Nanobody designs against bacterial peptidyl-tRNA hydrolase

Target, bacterial peptidyl-tRNA hydrolase: MQSKFPSFNDIDIIIALGNPGSEYAHTYHNAGALFVRFLRESSFATPPAIESLGVFMNVSGPAVKKILKKDGVKPERMLLVHDDVDIPVGEYKLSFGSGAAGHHGVESTIETLGTKDFWRLRIGIAKTIETHEGTFIKLKADTYVLKHISQADNTLLQGAFEKAAEQLNA

Starting nanobody, numbered sequentially along the chain: EVQLVESGGRLVRTGGSLRLSCAASGSISSTYDMGWFRQAPGKEREVVALIDAGSGTTWHADFVKGRFTISRDNAKNTVYLQMNSLKPEDTAVYYCAAIDDDSRKAYWGQGTQVTVSS

Predicted starting complex, target first:
Amino acid sequence: MQSKFPSFNDIDIIIALGNPGSEYAHTYHNAGALFVRFLRESSFATPPAIESLGVFMNVSGPAVKKILKKDGVKPERMLLVHDDVDIPVGEYKLSFGSGAAGHHGVESTIETLGTKDFWRLRIGIAKTIETHEGTFIKLKADTYVLKHISQADNTLLQGAFEKAAEQLNA
Amino acid sequence: EVQLVESGGRLVRTGGSLRLSCAASGSISSTYDMGWFRQAPGKEREVVALIDAGSGTTWHADFVKGRFTISRDNAKNTVYLQMNSLKPEDTAVYYCAAIDDDSRKAYWGQGTQVTVSS
């Protein structure tokens, strides 16, 4: 069957990007880790999923490479899960072979593996605020990616996690 | 409900300095991120500087880096923008905002005009 997007059956390992430690666990930059936690608390049958690499975001690549070598997994069979500042909170995208777009963990991974040929689940974290004239201002990522996820945004993220998991479970 | 009143905007020469003030009704220091935004005629409103509600961590846009500094005085319930080495491209209406991160709502002041002459 020809498919534009992967299912769990096309994936040998799920790896989340995020910063280690409880102080970062519920931050926007750790949205990928929160998705893996969501999967573990769900009834979905998934491939093995790594919630934390135990390293800071900018040195994720070496940790990913070690896991892929240990488990004999080709990059094309990995699903890398991370936050994305260009996708609105509550939305997600599945991508193959896309550039890092300034995401330090994805940059580290591409550099270390020497390829961008792997699947990514990109969890939207883009935020806007409305002016009193009704226009919208997109907030710069570095103003909020390490902030605690707001209650309103957490609700939207849970919805995105459900939809993404359902799509992958096809 | 938060009410914000900006002050301090005026005409200054290139290279000059100016301090903007934003007085808030009620306590804002632990509830709202505070920020300065600016809008030049025909351009979109853009973020200049932010200060985090709880931590007080500051952020400054690259185009003002090293020239502008956001700060707050919790006792006076006031946020400041110190503007140094002003350039003509800094000419804009400057707005203070109180941002409720949880609701995504922002409360805005009426704005104060800063004009930088050659």
């Amino acid at each position: 069957m020809q498919s534009k997007f992967p299912s769990f059956n096309d994936i040998d390992i799920i790896i989340a990007l995020g910063n280690p430690g409880s102080e970062y666990a519920h931050t926007y930059h750790n949205a990928g880790a929160l998705f893996v936690r969501f999967l573990r608390e769900s009834s979905f049958a998934t491939p093995p999923a790594i919630e934390s690499l135990g390293v800071f975001m900018n040195v994720s690549g070496p940790a990913v490479k070690k896991i892929l070598k240990k488990d004999g997994v080709k990059p094309e069979r990995m699903l890398l899960v991370h936050d994305d500042v260009d996708i609105p909170v509550g939305e997600y995208k599945l991508s193959f072979g896309s550039g890092a777009a300034g995401h330090h963990g994805v940059e580290s991974t591409i550099e270390t593996l020497g390829t961008k040929d792997f699947w990514r689940l990109r969890i939207g974290i883009a935020k806007t605020i409305e002016t009193h004239e009704g226009t919208f201002i997109k907030l710069k990522a570095d103003t909020y990616v390490l902030k605690h996820i707001s209650q309103a945004d957490n609700t939207l993220l849970q919805g995105a996690f459900e939809k993404a998991a359902e799509q992958l479970n096809a | 409900e938060v009410q914000l009143v900006e002050s301090g905007g005026r005409l200054v020469r290139t290279g000059g300095s100016l301090r903007l003030s934003c007085a808030a009704s009620g306590s804002i220091s632990s509830t709202y991120d505070m920020g300065w935004f600016r809008q030049a005629p025909g351009k979109e409103r853009e973020v200049v500087a932010l200060i985090d509600a709880g931590s007080g961590t500051t952020w400054h846009a690259d185009f003002v880096k090293g020239r502008f500094t956001i700060s707050r005085d919790n006792a006076k319930n006031t946020v400041y923008l110190q503007m140094n080495s002003l350039k003509p491209e800094d000419t804009a209406v400057y707005y203070c905002a109180a941002i409720d991160d949880d609701s995504r709502k922002a409360y805005w002041g009426q704005g104060t005009q800063v004009t930088v002459s050659s």

All structures and binding outcomes here are computed, not measured.

Design 1. D102→Y + A106→D gives a large predicted loss against the starting nanobody, which remains the incumbent. In CDR3, D102 lies against target S150 and Q151 and hydrogen-bonds to the backbone of Q151 and A152, while binder A106 grazes target E130. The variant cannot be placed reliably, so crowding by tyrosine and repulsion between aspartate and E130 are only possibilities.

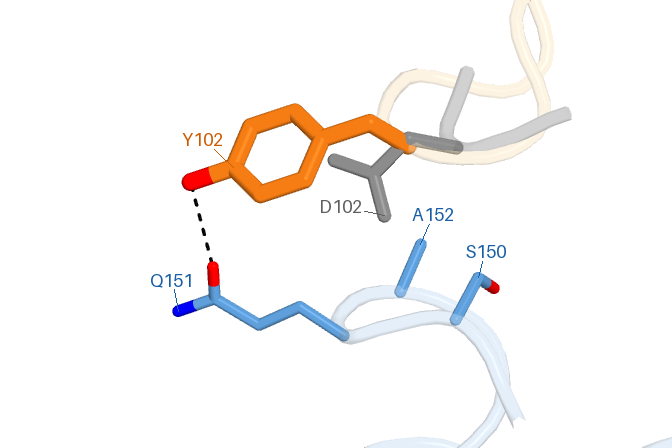
D102→Y beside target S150, Q151 and A152, with the old side chain gray, the new one orange and target residues blue. Here and below, any dashes link polar atoms that lie close in one sampled model; some don't hold up in repeat predictions, and the text doesn't count them.

Design 2. I99→L + D102→S leaves predicted affinity about the same. Leucine meets target I129 as isoleucine does. Serine gives up the aspartate's hydrogen bonds and only brushes target A152, while binder R104 and A106 gain packing against target L156 and I129, respectively, perhaps compensating. Neither mutation is kept.

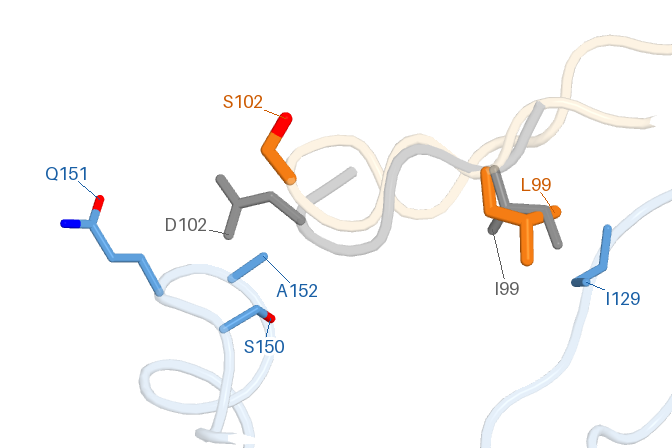
I99→L + D102→S with target I129, S150, Q151 and A152.

Design 3. W59→Q is inferior by the score. The CDR2 tryptophan covers target K140, D142 and T143 and hydrogen-bonds to D142. Glutamine probably cannot replace that broad ring surface, though its own contacts are too uncertain to describe.

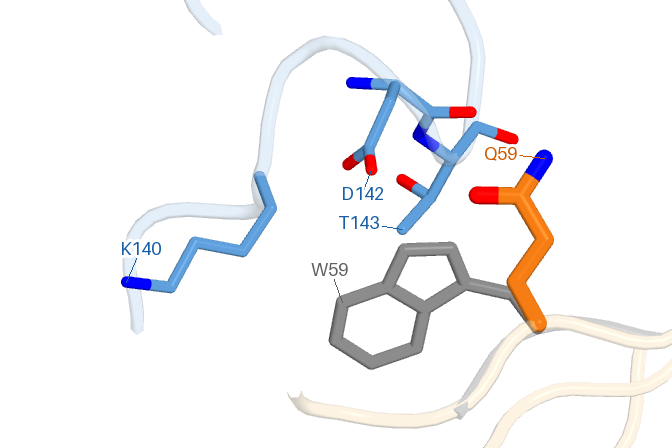
W59→Q overlaid on the incumbent's pose, near target K140, D142 and T143.

Design 4. L50→Q makes no appreciable difference to predicted affinity. Both side chains rest against target T143 from CDR2, and binder V47 picks up a contact with target K140. The incumbent stays.

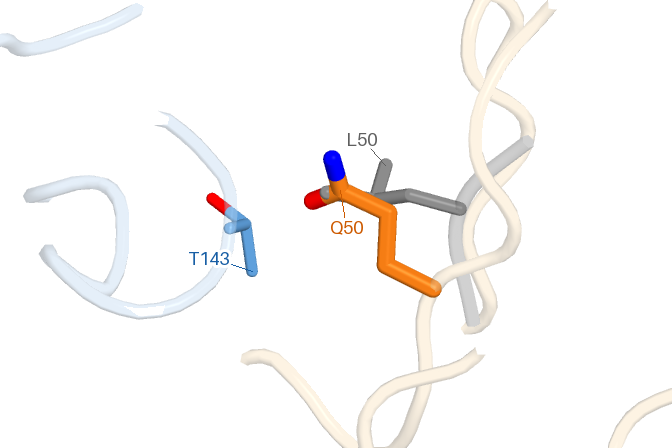
L50→Q next to target T143.

Design 5. T31→S + R104→N brings a predicted gain and becomes the incumbent. In CDR3, the arginine's salt bridge to target D153 gives way to asparagine hydrogen bonds with target K127, S150 and D153. Binder D102 now uses its own backbone to bond to that of target Q151 and A152, and binder D101 loses its salt bridge to target K127. Position 31 has no persistent contact either way, so the asparagine is the likelier cause, although it is not tested alone.

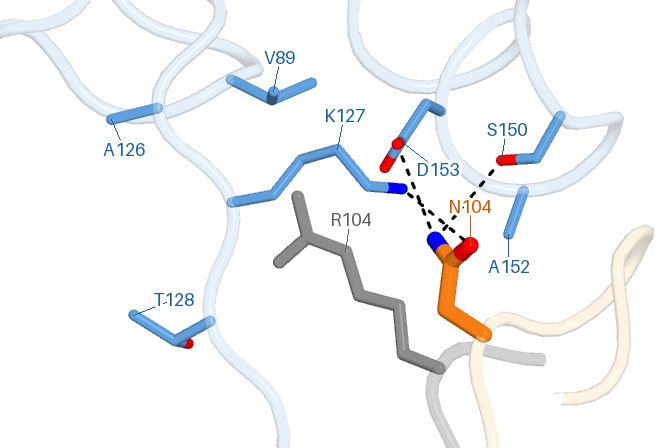
R104→N among target residues including K127, S150 and D153.

Design 6. With Y32→G + D102→S, predicted affinity is essentially level. Y32 in CDR1 has no lasting contact, and glycine only skims target K147. S102 loses the backbone bonds to target Q151 and A152, binder N104 releases target S150, and binder W59 gains packing against target K140. The pair is not carried forward.

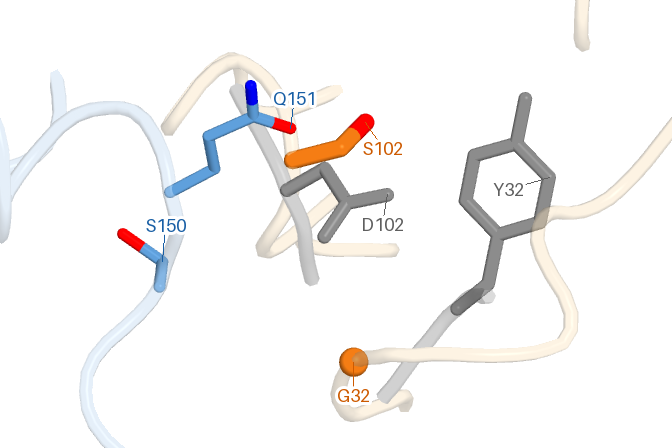
Y32→G + D102→S, with target S150 and Q151 drawn.

Design 7. D52→G + N104→Y has lower predicted affinity. Glycine removes a CDR2 salt bridge to target K147. Tyrosine trades the asparagine's hydrogen bonds for packing against target K127 and L139. Either loss of polar pairing could be responsible.

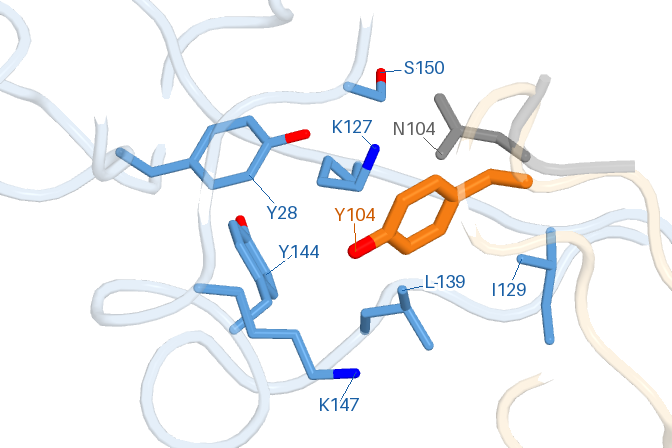
N104→Y amid target residues including K127, L139 and S150.

Design 8. D33→Q + D102→S is superior by the score, and both mutations enter the incumbent. In CDR1, Q33 lies against target K147 where aspartate formed a salt bridge, and binder D101 now pairs with that lysine. S102 makes a backbone hydrogen bond to target S150, replacing those to Q151 and A152. Binder V47 and W59 gain contact with target K140, while N104 loses its bonds to target S150 and D153. Earlier pairs containing D102→S are neutral, which points toward Q33 without isolating it.

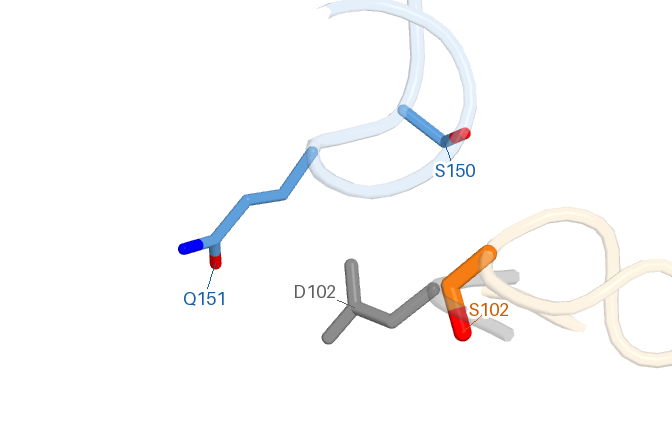
D102→S alongside target S150 and Q151.

Design 9. For W59→R + N104→F, predicted affinity is much lower. Arginine reaches target T143 and the backbone of D142 but lacks the tryptophan's packing against K140 and D142. Phenylalanine contacts target K127 and L139, yet its ring cannot keep the hydrogen bond to K127. The result fits designs 3 and 7, though the two effects cannot be separated.

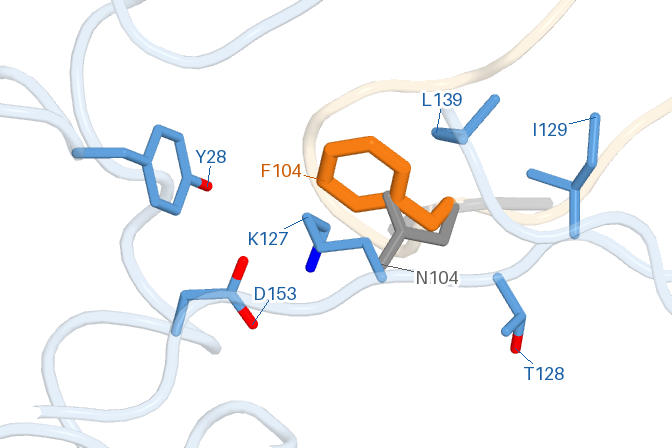
N104→F surrounded by target residues including K127, L139 and D153.

Design 10. Q33→D + G54→R produces a predicted loss. D33 restores its salt bridge to target K147, and R54 just reaches target H148, where glycine had no regular partner. Binder V47 and W59 lose their packing against target K140, and binder S102 loses its bond to target S150. The extra salt bridge apparently does not repay these changes.

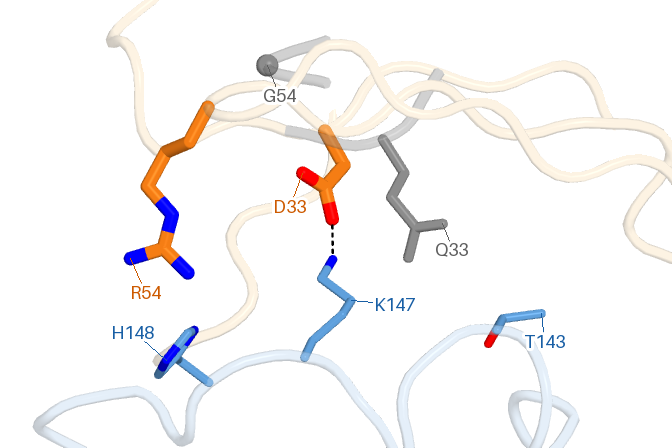
Q33→D + G54→R with target T143, K147 and H148.

Design 11. N104→S + A106→S is inferior to the incumbent by the score. The shorter S104 loses the hydrogen bond to target K127. S106 bonds to the backbone of target E130 but gives up the alanine's contact with target I129. Reach at 104, nonpolar packing at 106, or both may matter.

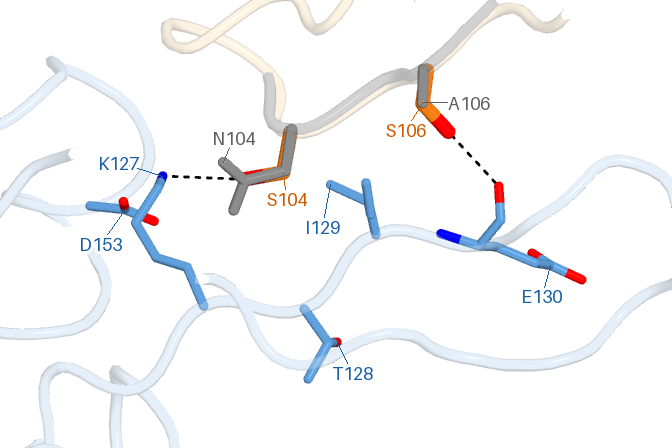
N104→S + A106→S near target K127, T128, I129, E130 and D153.

Design 12. L50→F + D52→G results in a large predicted loss. In the incumbent, these positions contact target T143 and form a salt bridge with target K147, respectively. No dependable binding geometry emerges for the variant. Glycine cannot supply the charge, and phenylalanine may be too bulky.

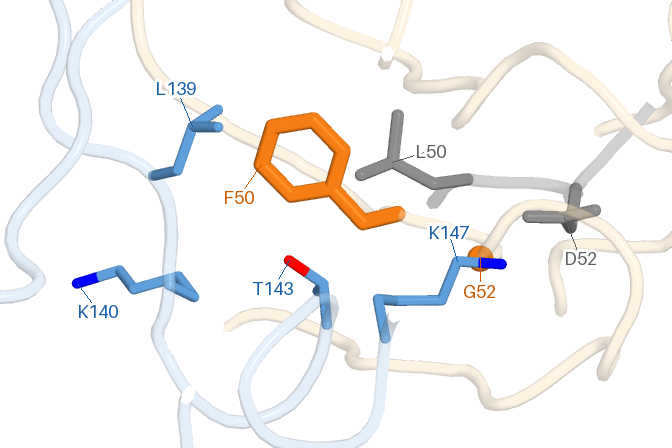
L50→F + D52→G with target L139, K140, T143 and K147.

Design 13. L50→S lowers predicted affinity. Serine hardly reaches target T143, which leucine sits against. Binder Q33 also loses contact with target K147, and W59 its hydrogen bond to target D142. Position 50 seems to need a longer side chain.

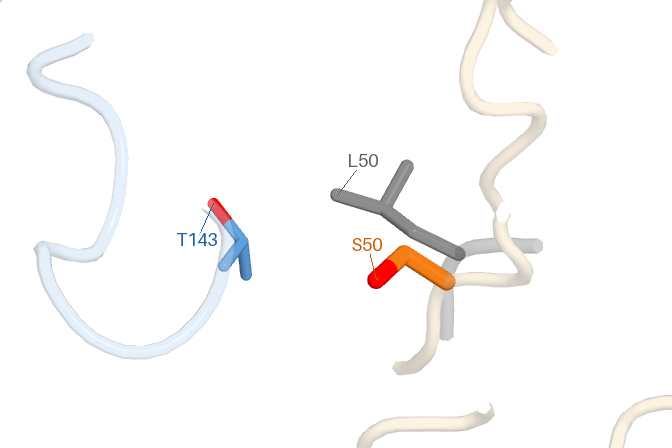
L50→S beside target T143.

Design 14. L50→Q, now on the current incumbent, gives a large predicted gain and is kept. Where leucine only packs against target T143, glutamine hydrogen-bonds to it and to the backbone of K140, and lies along target L139 and K140. Binder Q33 shifts from target K147 to hydrogen-bond with T143, and binder S30 gains a backbone bond to K147. Binder W59 loses its bond to target D142 and its packing against T143. The same mutation is neutral in design 4, so its benefit depends on the mutations adopted since, plausibly Q33, which shares T143 with it.

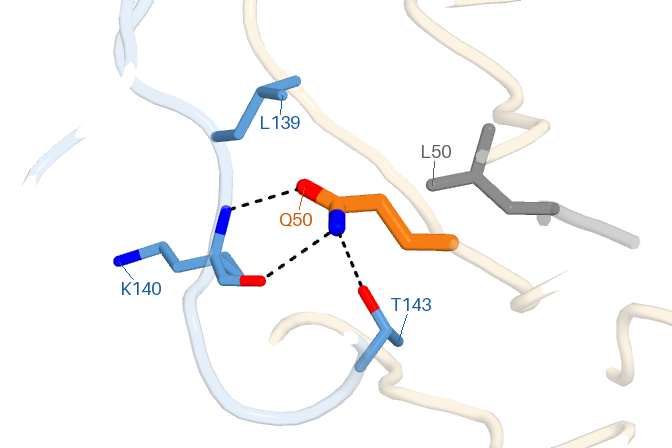
L50→Q with target L139, K140 and T143.

Design 15. T57→A is about even by the score and is not adopted. Threonine and alanine both make only glancing contact with target D142 and T143, suggesting that this CDR2 side chain contributes little. Binder Q50 adds packing against T143.

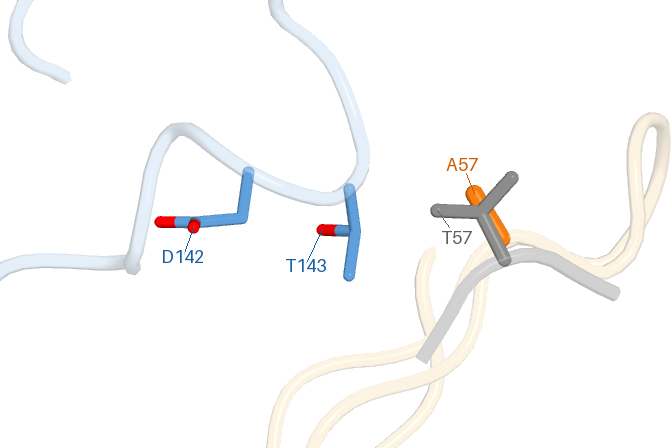
T57→A near target D142 and T143.

Design 16. With Q33→D alone, predicted affinity is far lower. Aspartate forms a salt bridge with target K147 but abandons the glutamine's hydrogen bonds to the side chain and backbone of target T143. Binder S30 loses its bond to K147, and Q50 loses both its packing against target L139 and its bond to the K140 backbone. Glutamine appears to support a network worth more than another charge on a lysine already paired with binder D52 and D101.

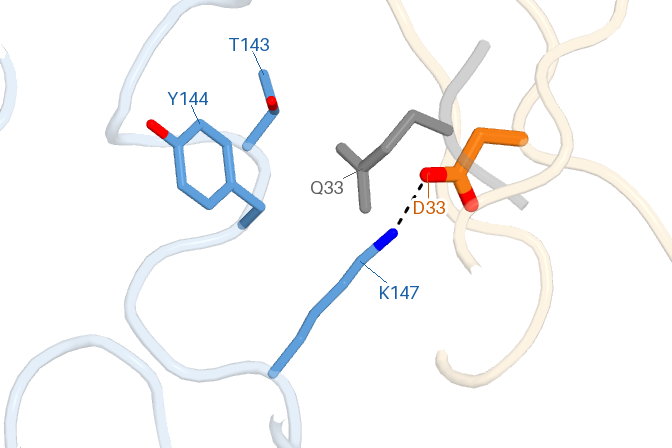
Q33→D with target T143, Y144 and K147.

The best overall is design 14, carrying T31→S + D33→Q + L50→Q + D102→S + R104→N. Its predicted affinity is far higher than that of the starting nanobody, and its interface is modelled with confidence.

Final sequence: EVQLVESGGRLVRTGGSLRLSCAASGSISSSYQMGWFRQAPGKEREVVAQIDAGSGTTWHADFVKGRFTISRDNAKNTVYLQMNSLKPEDTAVYYCAAIDDSSNKAYWGQGTQVTVSS

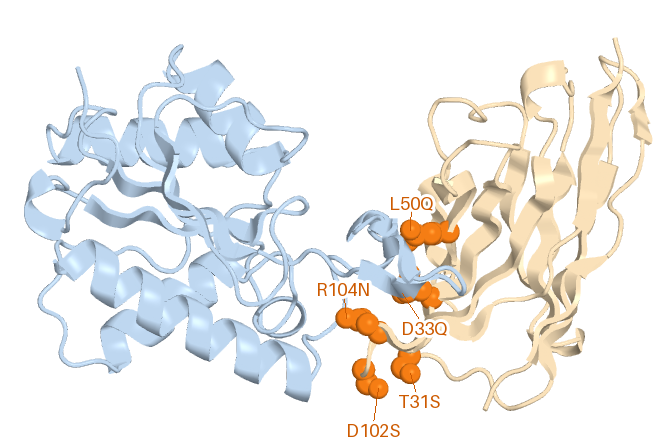
The whole final complex, with the target pale blue, the binder pale orange and side chains that differ from the start as orange spheres.

The predictions most clearly favor glutamine at both binder positions 33 and 50, where long, neutral, polar side chains hydrogen-bond around target T143 and the K140 backbone. They also favor tryptophan at 59, against target K140 and D142. Evidence from paired mutations supports aspartate at 52 for target K147, asparagine at 104 for target K127 and alanine at 106 for target I129.

Binder F37, R45, I99 and W108 cover the target patch around I129, T131 and I137 with large side chains, and binder D101 supplies a negative charge for target K147. Of these, only 99 is varied, and it appears to accept leucine. Position 57 tolerates alanine, and 102 tolerates serine.

The predictions disfavor aspartate at 33, serine at 50 and replacement of the tryptophan at 59. Glycine at 52, aromatic rings at 50, 102 or 104, and polar residues at 106 also look best avoided, although each is seen only alongside another mutation.